Substitutions in a helical minibinder against a Kingella adhesin

Target, a surface-adhesin E family protein from Kingella: MKKLSVLLCLLGLSGTGWAESLIIIGITNDGVLYGDLSSRTPNRAWFVYNYTKPQKLPFNPRKFYTQVKFYVEINCSTRQLAILTSISYSRSGRVIDNQTPQYPQLSYVTPGTWGEDMYQFVCHSYPQ

Starting minibinder: SSELTPEELEKKIKELKKWSKKELKRARDYDLKKGSLEDFEEEVDETQSKLFDILKDYPEGQDLLEDFDIRFDKYIAEKKAEQ

The predicted pose of the binder on its target:
Amino acid sequence: MKKLSVLLCLLGLSGTGWAESLIIIGITNDGVLYGDLSSRTPNRAWFVYNYTKPQKLPFNPRKFYTQVKFYVEINCSTRQLAILTSISYSRSGRVIDNQTPQYPQLSYVTPGTWGEDMYQFVCHSYPQ
Amino acid sequence: SSELTPEELEKKIKELKKWSKKELKRARDYDLKKGSLEDFEEEVDETQSKLFDILKDYPEGQDLLEDFDIRFDKYIAEKKAEQ
Repeated sequence: MKKLSVLLCLLGLSGTGWAESLIIIGITNDGVLYGDLSSRTPNRAWFVYNYTKPQKLPFNPRKFYTQVKFYVEINCSTRQLAILTSISYSRSGRVIDNQTPQYPQLSYVTPGTWGEDMYQFVCHSYPQ
Repeated sequence: SSELTPEELEKKIKELKKWSKKELKRARDYDLKKGSLEDFEEEVDETQSKLFDILKDYPEGQDLLEDFDIRFDKYIAEKKAEQ
């Protein structure tokens, strides 16, 4: 059946939104990390992580997700980041969890982690 | 522990369908005078988590678990509104 291929073509032909502005910035053994060029500012961007396998929601075991979208603020001079909003999605695209903490936790960017890829995307990359 | 034969998968899918039908009826008809809605939710959550561990790699299992979660949440929300 060609329904999935037709859907992907139609999404590409639309030429807008997240699909065209997402670039791969990291690949791991359990998923792929994308940065969103269209949302990128000097210190912020949206990121998407696609898991190869479903993940349980830690505090609600009935719920599981395969994709997380993060809005991240990065301090380029101190190499620190904070996740401002996190949205988790099921394979069908349903929102499973949506967190916007009042006091986002700062963490130091560690080489060899997602944080490094996000830091490079915001702080050291230019769109082509 | 990770892979099921086709026969084992069919059996587990039938088990999930039967369990889902039962628990959705229990949620819809839950008697707030006879028990704790929170305790009922925890019981269901524990069982569903075990079924997820068995069926997480199988698309039919994932779809059935998600459908259950959507419908169960609806009934639980309705019962909470009665309190």

The site consisted mainly of target loops, where Pro54, Pro61 and Phe64 offered nonpolar surface among the basic residues Lys56, Arg62, Lys63, Arg91 and Arg94. The binder met it with its second and third helices, placing Phe52 and Leu65 against target Phe64 and surrounding them with acidic side chains. All structures and outcomes below were computed, and none was confirmed by experiment. Each candidate was made from, and compared with, the best design so far, called the reference.

1. Against the target, Q62F+E66Q made for a much worse predicted binder. Binder Gln62 had rested against target Pro54 and hydrogen-bonded to target Arg91, while binder Glu66 had hydrogen-bonded to target Ser90 and Ser92. Phenylalanine cannot form such bonds, and glutamine lacks the charge suited to a basic loop. The candidate could not be placed reliably, and either substitution may have been responsible.

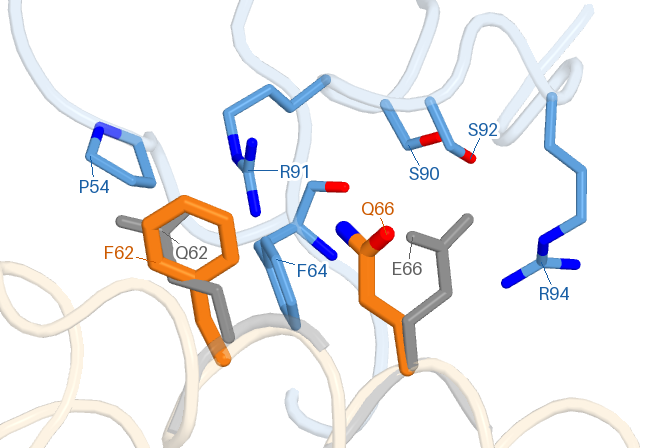
Q62F+E66Q laid onto the earlier pose near target Pro54, Ser90, Arg91 and Ser92, with old side chains gray, new ones orange and target residues blue. In every panel, a dashed line is a polar contact in that particular model; only those that persist from model to model count as bonds in the text.

2. The D45E+D73Q candidate's affinity probably sank far below that of the reference. On the binder, Asp45 had formed a salt bridge with target Arg62, and Asp73 with target Arg62 and Lys63. Lengthening one acid and neutralizing the other may have upset the arrangement around that arginine, although the model gave no dependable complex to inspect.

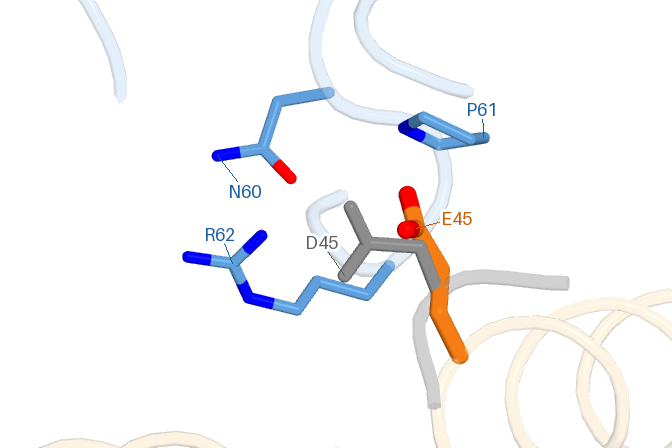
D45E beside target Pro61 and Arg62.

3. The predicted affinity of K56Y+I70P, set against the reference, came out behind. The binder's own Lys56, in a loop, had only grazed target Pro54, whereas its Ile70 had lain against target Arg94. The new binding mode was uncertain. Proline tends to disrupt a helix, making it the likelier culprit, but the tyrosine was not tested separately.

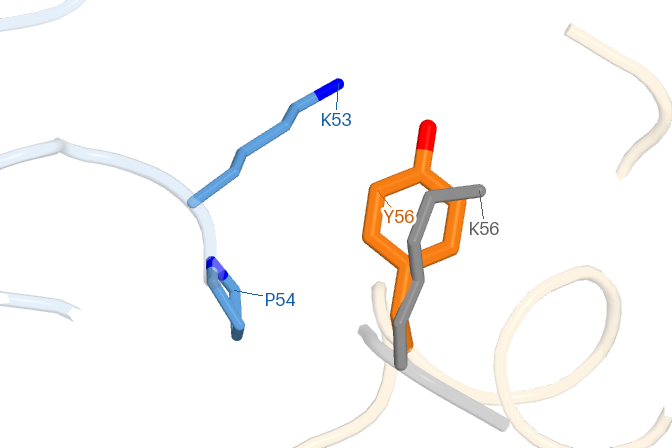
K56Y near target Lys53 and Pro54.

4. P59L made for a much weaker binder in the prediction. Binder Pro59, at the start of the third helix, had made only a glancing contact with target Arg91, and the leucine candidate found no trustworthy position on the target. So faint a contact did not explain so large a loss.

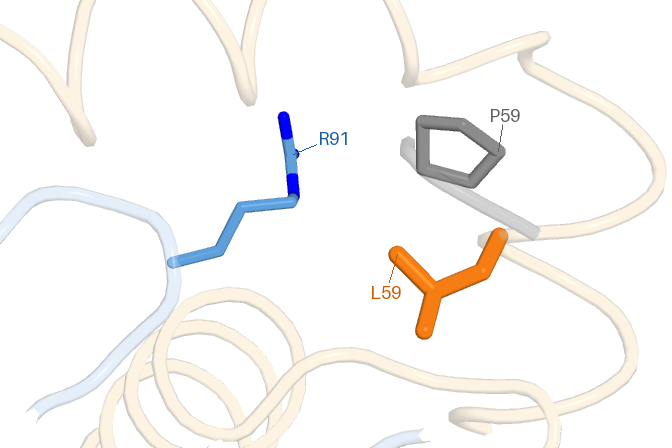
P59L laid onto the earlier pose near target Arg91.

5. With Q48L+D69A, affinity probably stayed level with the reference, which was retained. Binder Leu48 gave up the glutamine's hydrogen bond to the backbone of target Arg62, but still touched that residue and also reached target Phe64. Binder Ala69 stayed against target Arg62 without the aspartate's salt bridges to target Arg62, Lys63 and Arg94. Binder Leu65 also lost touch with target Phe64, and binder Asp73 with target Lys63. New nonpolar contact at position 48 may have offset these losses, or the lost bonds may have contributed little.

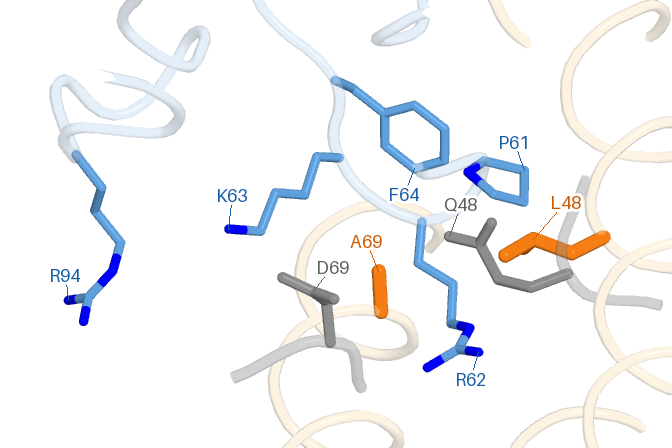
Q48L+D69A near target Arg62, Lys63, Phe64 and Arg94.

6. The modelled affinity of D69M+I70L fell short of the reference. Methionine removed the charge that binder Asp69 had presented to target Arg62, Lys63 and Arg94, and leucine reshaped the side chain lying against target Arg94. No reliable complex emerged. Since the preceding candidate had lost the same charge without a net penalty, side-chain shape or the absence of a compensating contact may have mattered.

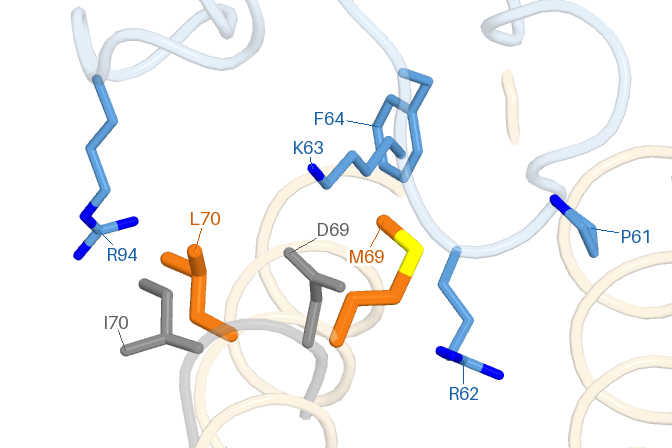
D69M+I70L near target Arg62, Lys63 and Arg94.

7. Against the target, F52Q was predicted to make a far poorer binder. The ring of binder Phe52 had nestled among target Pro54, Lys56 and Phe64, and with glutamine in its place the model could not settle on a complex. This single substitution suggested that the ring was a hydrophobic anchor, covering proline, aromatic and lysine carbon surfaces as a polar amide could not.

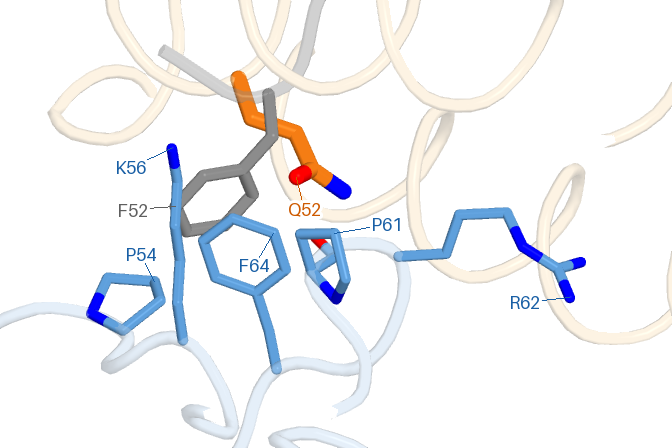
F52Q among target Pro54, Lys56 and Phe64.

8. The P59Y+E66R candidate's affinity probably dropped well below the reference. Tyrosine replaced the binder proline that skimmed target Arg91, and arginine replaced the glutamate bonded to target Ser90 and Ser92. The placement was again unreliable. A positive charge close to target Arg91 and Arg94 would plausibly be repelled, though the tyrosine may have shared the blame.

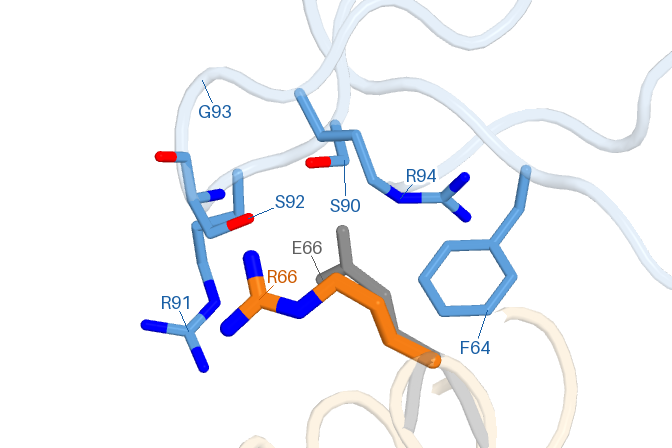
E66R laid onto the earlier pose near target Ser90, Arg91, Ser92 and Arg94.

9. The computed affinity of D45N came out ahead, and this candidate became the reference. Binder Asp45 had leaned on target Pro61 and Arg62 and formed a salt bridge with the arginine. Asn45 kept the proline contact and hydrogen-bonded to the arginine instead. With binder Asp69 and Asp73 already pairing with target Arg62, a neutral partner of similar size may have eased crowding among negative charges.

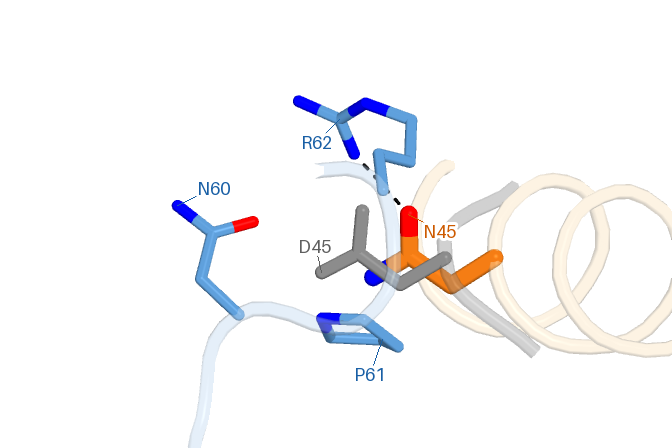
D45N beside target Pro61 and Arg62.

10. L51Y+K56G made for a better predicted binder, and both substitutions were carried forward. Binder position 51 had no persistent target contact as either leucine or tyrosine. Binder Lys56, which in the reference lay against target Pro54, became a glycine that merely brushed it, while the neighbouring binder Asp57 gained contact with target Lys53. Removing a positive charge and loosening the loop may have allowed that approach, but an indirect contribution from the tyrosine remained possible.

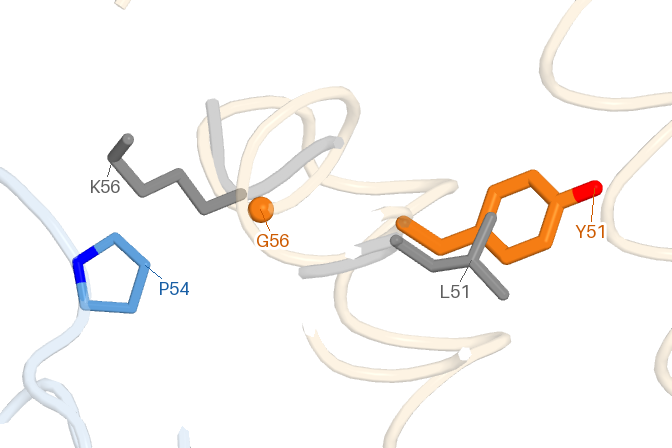
L51Y+K56G with target Pro54.

11. The I70Y candidate's affinity probably fell far beneath the reference. Binder Ile70 had sat against target Arg94, which the tyrosine scarcely reached. Elsewhere, binder Gln48 and Gln62 regained hydrogen bonds to the target's Arg62 backbone and Arg91, respectively, but a salt bridge that the reference made between binder Glu41 and target Arg62 disappeared. A compact aliphatic side chain apparently fitted here better than a long aromatic one.

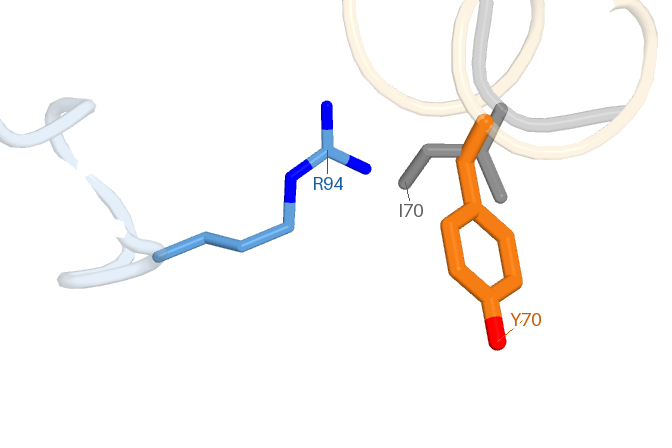
I70Y beside target Arg94.

12. Set against the reference, the predicted affinity of Q48F+P59L+Q62E came out far ahead, and the candidate became the new reference. Binder Phe48 touched target Phe64 as well as Arg62, extending the nonpolar contact beside binder Phe52. Binder Leu59 lay against target Arg91, replacing the proline's backbone hydrogen bond. Binder Glu62 kept the glutamine's contacts with target Pro54 and Phe64 and added both close contact and a salt bridge with target Arg91. Binder Asp69 also settled against target Lys63. No substitution could be credited alone, and the earlier loss with P59L suggested that the leucine's effect depended on its surroundings.

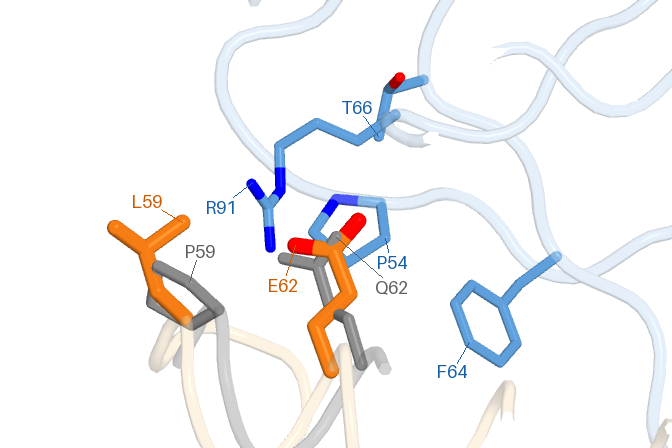
P59L+Q62E near target Pro54, Phe64 and Arg91.

13. Against the target, E66L+I70W was expected to make a much worse binder. In the reference, binder Glu66 hydrogen-bonded to target Ser90 and Ser92 and formed a salt bridge with target Arg94. Leucine exchanged these for nonpolar contact with target Phe64 and Ser90. Binder Trp70, like the earlier tyrosine, hardly met target Arg94, and binder Glu62 slipped away from target Pro54. Both substitutions plausibly weakened the hold on the serine-bearing loop.

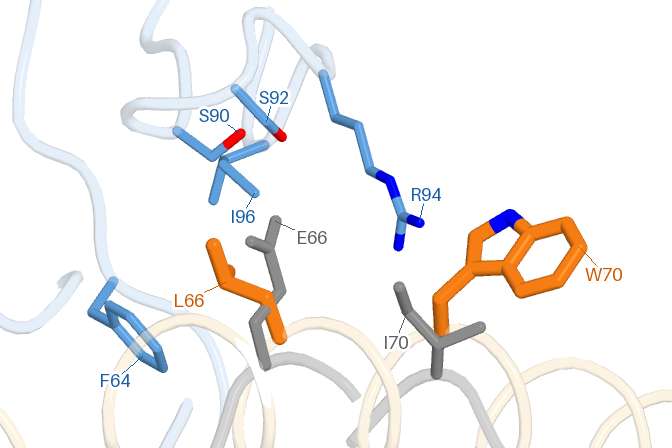
E66L+I70W near target Phe64, Ser90, Ser92 and Arg94.

14. With L65N+E66V+I70V, affinity probably sank far below the reference. Asparagine put a polar group where binder Leu65 had met target Phe64, Val66 could not reproduce the glutamate's polar bonds, and Val70 shortened the side chain facing target Arg94. The model found no convincing complex, and the individual effects could not be separated.

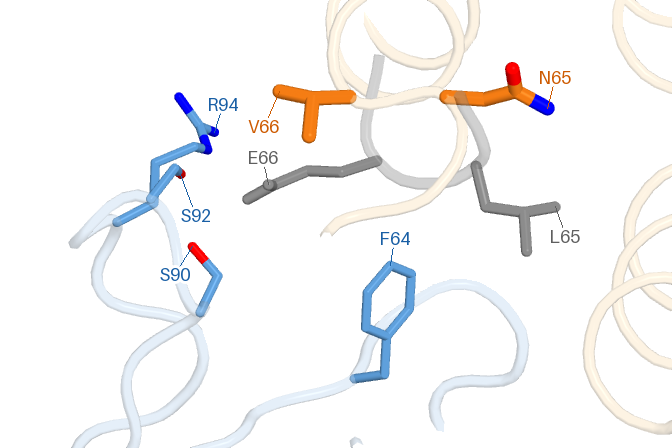
L65N+E66V laid onto the earlier pose near target Phe64, Ser90, Ser92 and Arg94.

15. The computed affinity of E41R came out far behind the reference. Binder Glu41 had formed a salt bridge with target Arg62, and the candidate could no longer be positioned with confidence. The reversal presumably turned attraction into repulsion, although it did not show whether a neutral residue would have served.

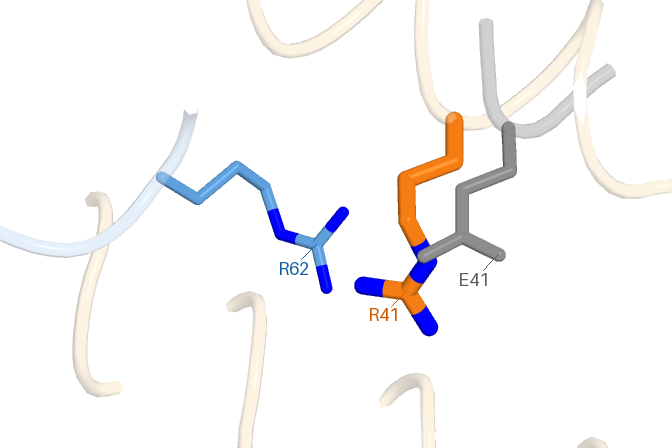
E41R laid onto the earlier pose near target Arg62.

16. N45D+D69P made for a far weaker predicted binder. Binder Asp45 restored its salt bridge to target Arg62, undoing an earlier favorable substitution. Binder Pro69 still touched that arginine but lost the aspartate's salt bridges to target Arg62 and Lys63, and binder Asp73 also lost its pairing with target Lys63. A proline within the helix may have added strain to these losses.

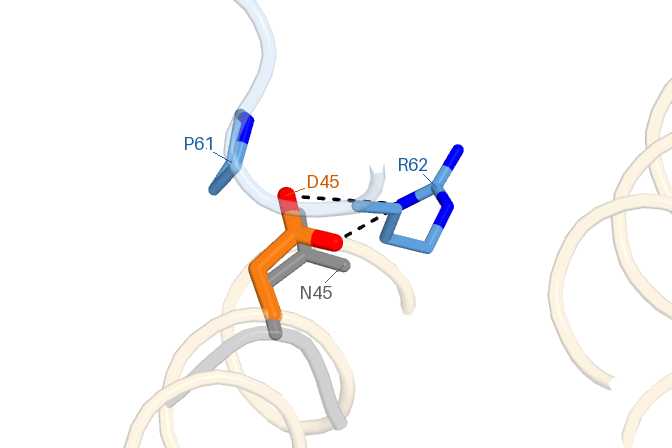
N45D beside target Pro61 and Arg62.

17. The L59F+D69L candidate's affinity probably lay far below the reference. Binder Phe59 rested against target Arg91, as the leucine had. Binder Leu69 still touched target Arg62 and Lys63 but could not pair with their charges, and binder Asp73 again lost its bridge to target Lys63. New contacts from binder Asn45 to target Arg62 and from binder Glu66 to target Phe64 did not compensate. Leucine may have covered charged groups without satisfying them, a cost the smaller alanine could have avoided, though the phenylalanine's share was unknown.

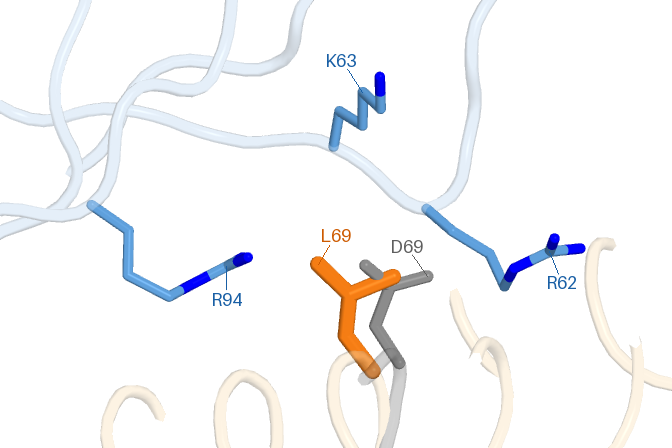
D69L near target Arg62, Lys63 and Arg94.

The best design overall was candidate 12, which carried D45N+Q48F+L51Y+K56G+P59L+Q62E. Its interface was modelled with confidence, and it was predicted to bind far better than the starting design.

Final minibinder: SSELTPEELEKKIKELKKWSKKELKRARDYDLKKGSLEDFEEEVNETFSKYFDILGDYLEGEDLLEDFDIRFDKYIAEKKAEQ

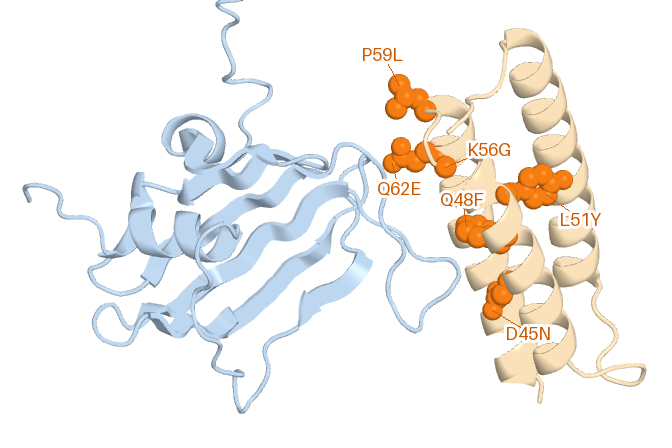
The final complex, with the target pale blue, the binder pale orange and side chains that differ from the start as orange spheres.

The predictions favored a nonpolar centre with an acidic rim. At the centre, binder Phe52, supported by Phe48 and Leu65, covered the patch around target Phe64. Target Arg62 and Lys63 were best served by binder Asp69 and Asp73, with Glu41 and a neutral Asn45 also addressing the arginine. Target Arg91 was met by binder Glu62 and Asp63, alongside a Leu59 that was favored only in combination. The target's Ser90, Ser92 and Arg94 suited an acid at binder position 66, with isoleucine at 70 against the arginine. Binder Ser49 and Asp53 held target Lys56, and binder Asp57, next to the new glycine, paired with target Lys53.

The clearest things to avoid, each computed as a single substitution, were a polar amide at binder position 52, a positive charge at 41 and a bulky tyrosine at 70. Replacing Glu66, putting proline at 69 or 70, or putting a large nonpolar residue at 69 also fared poorly, though always alongside other substitutions.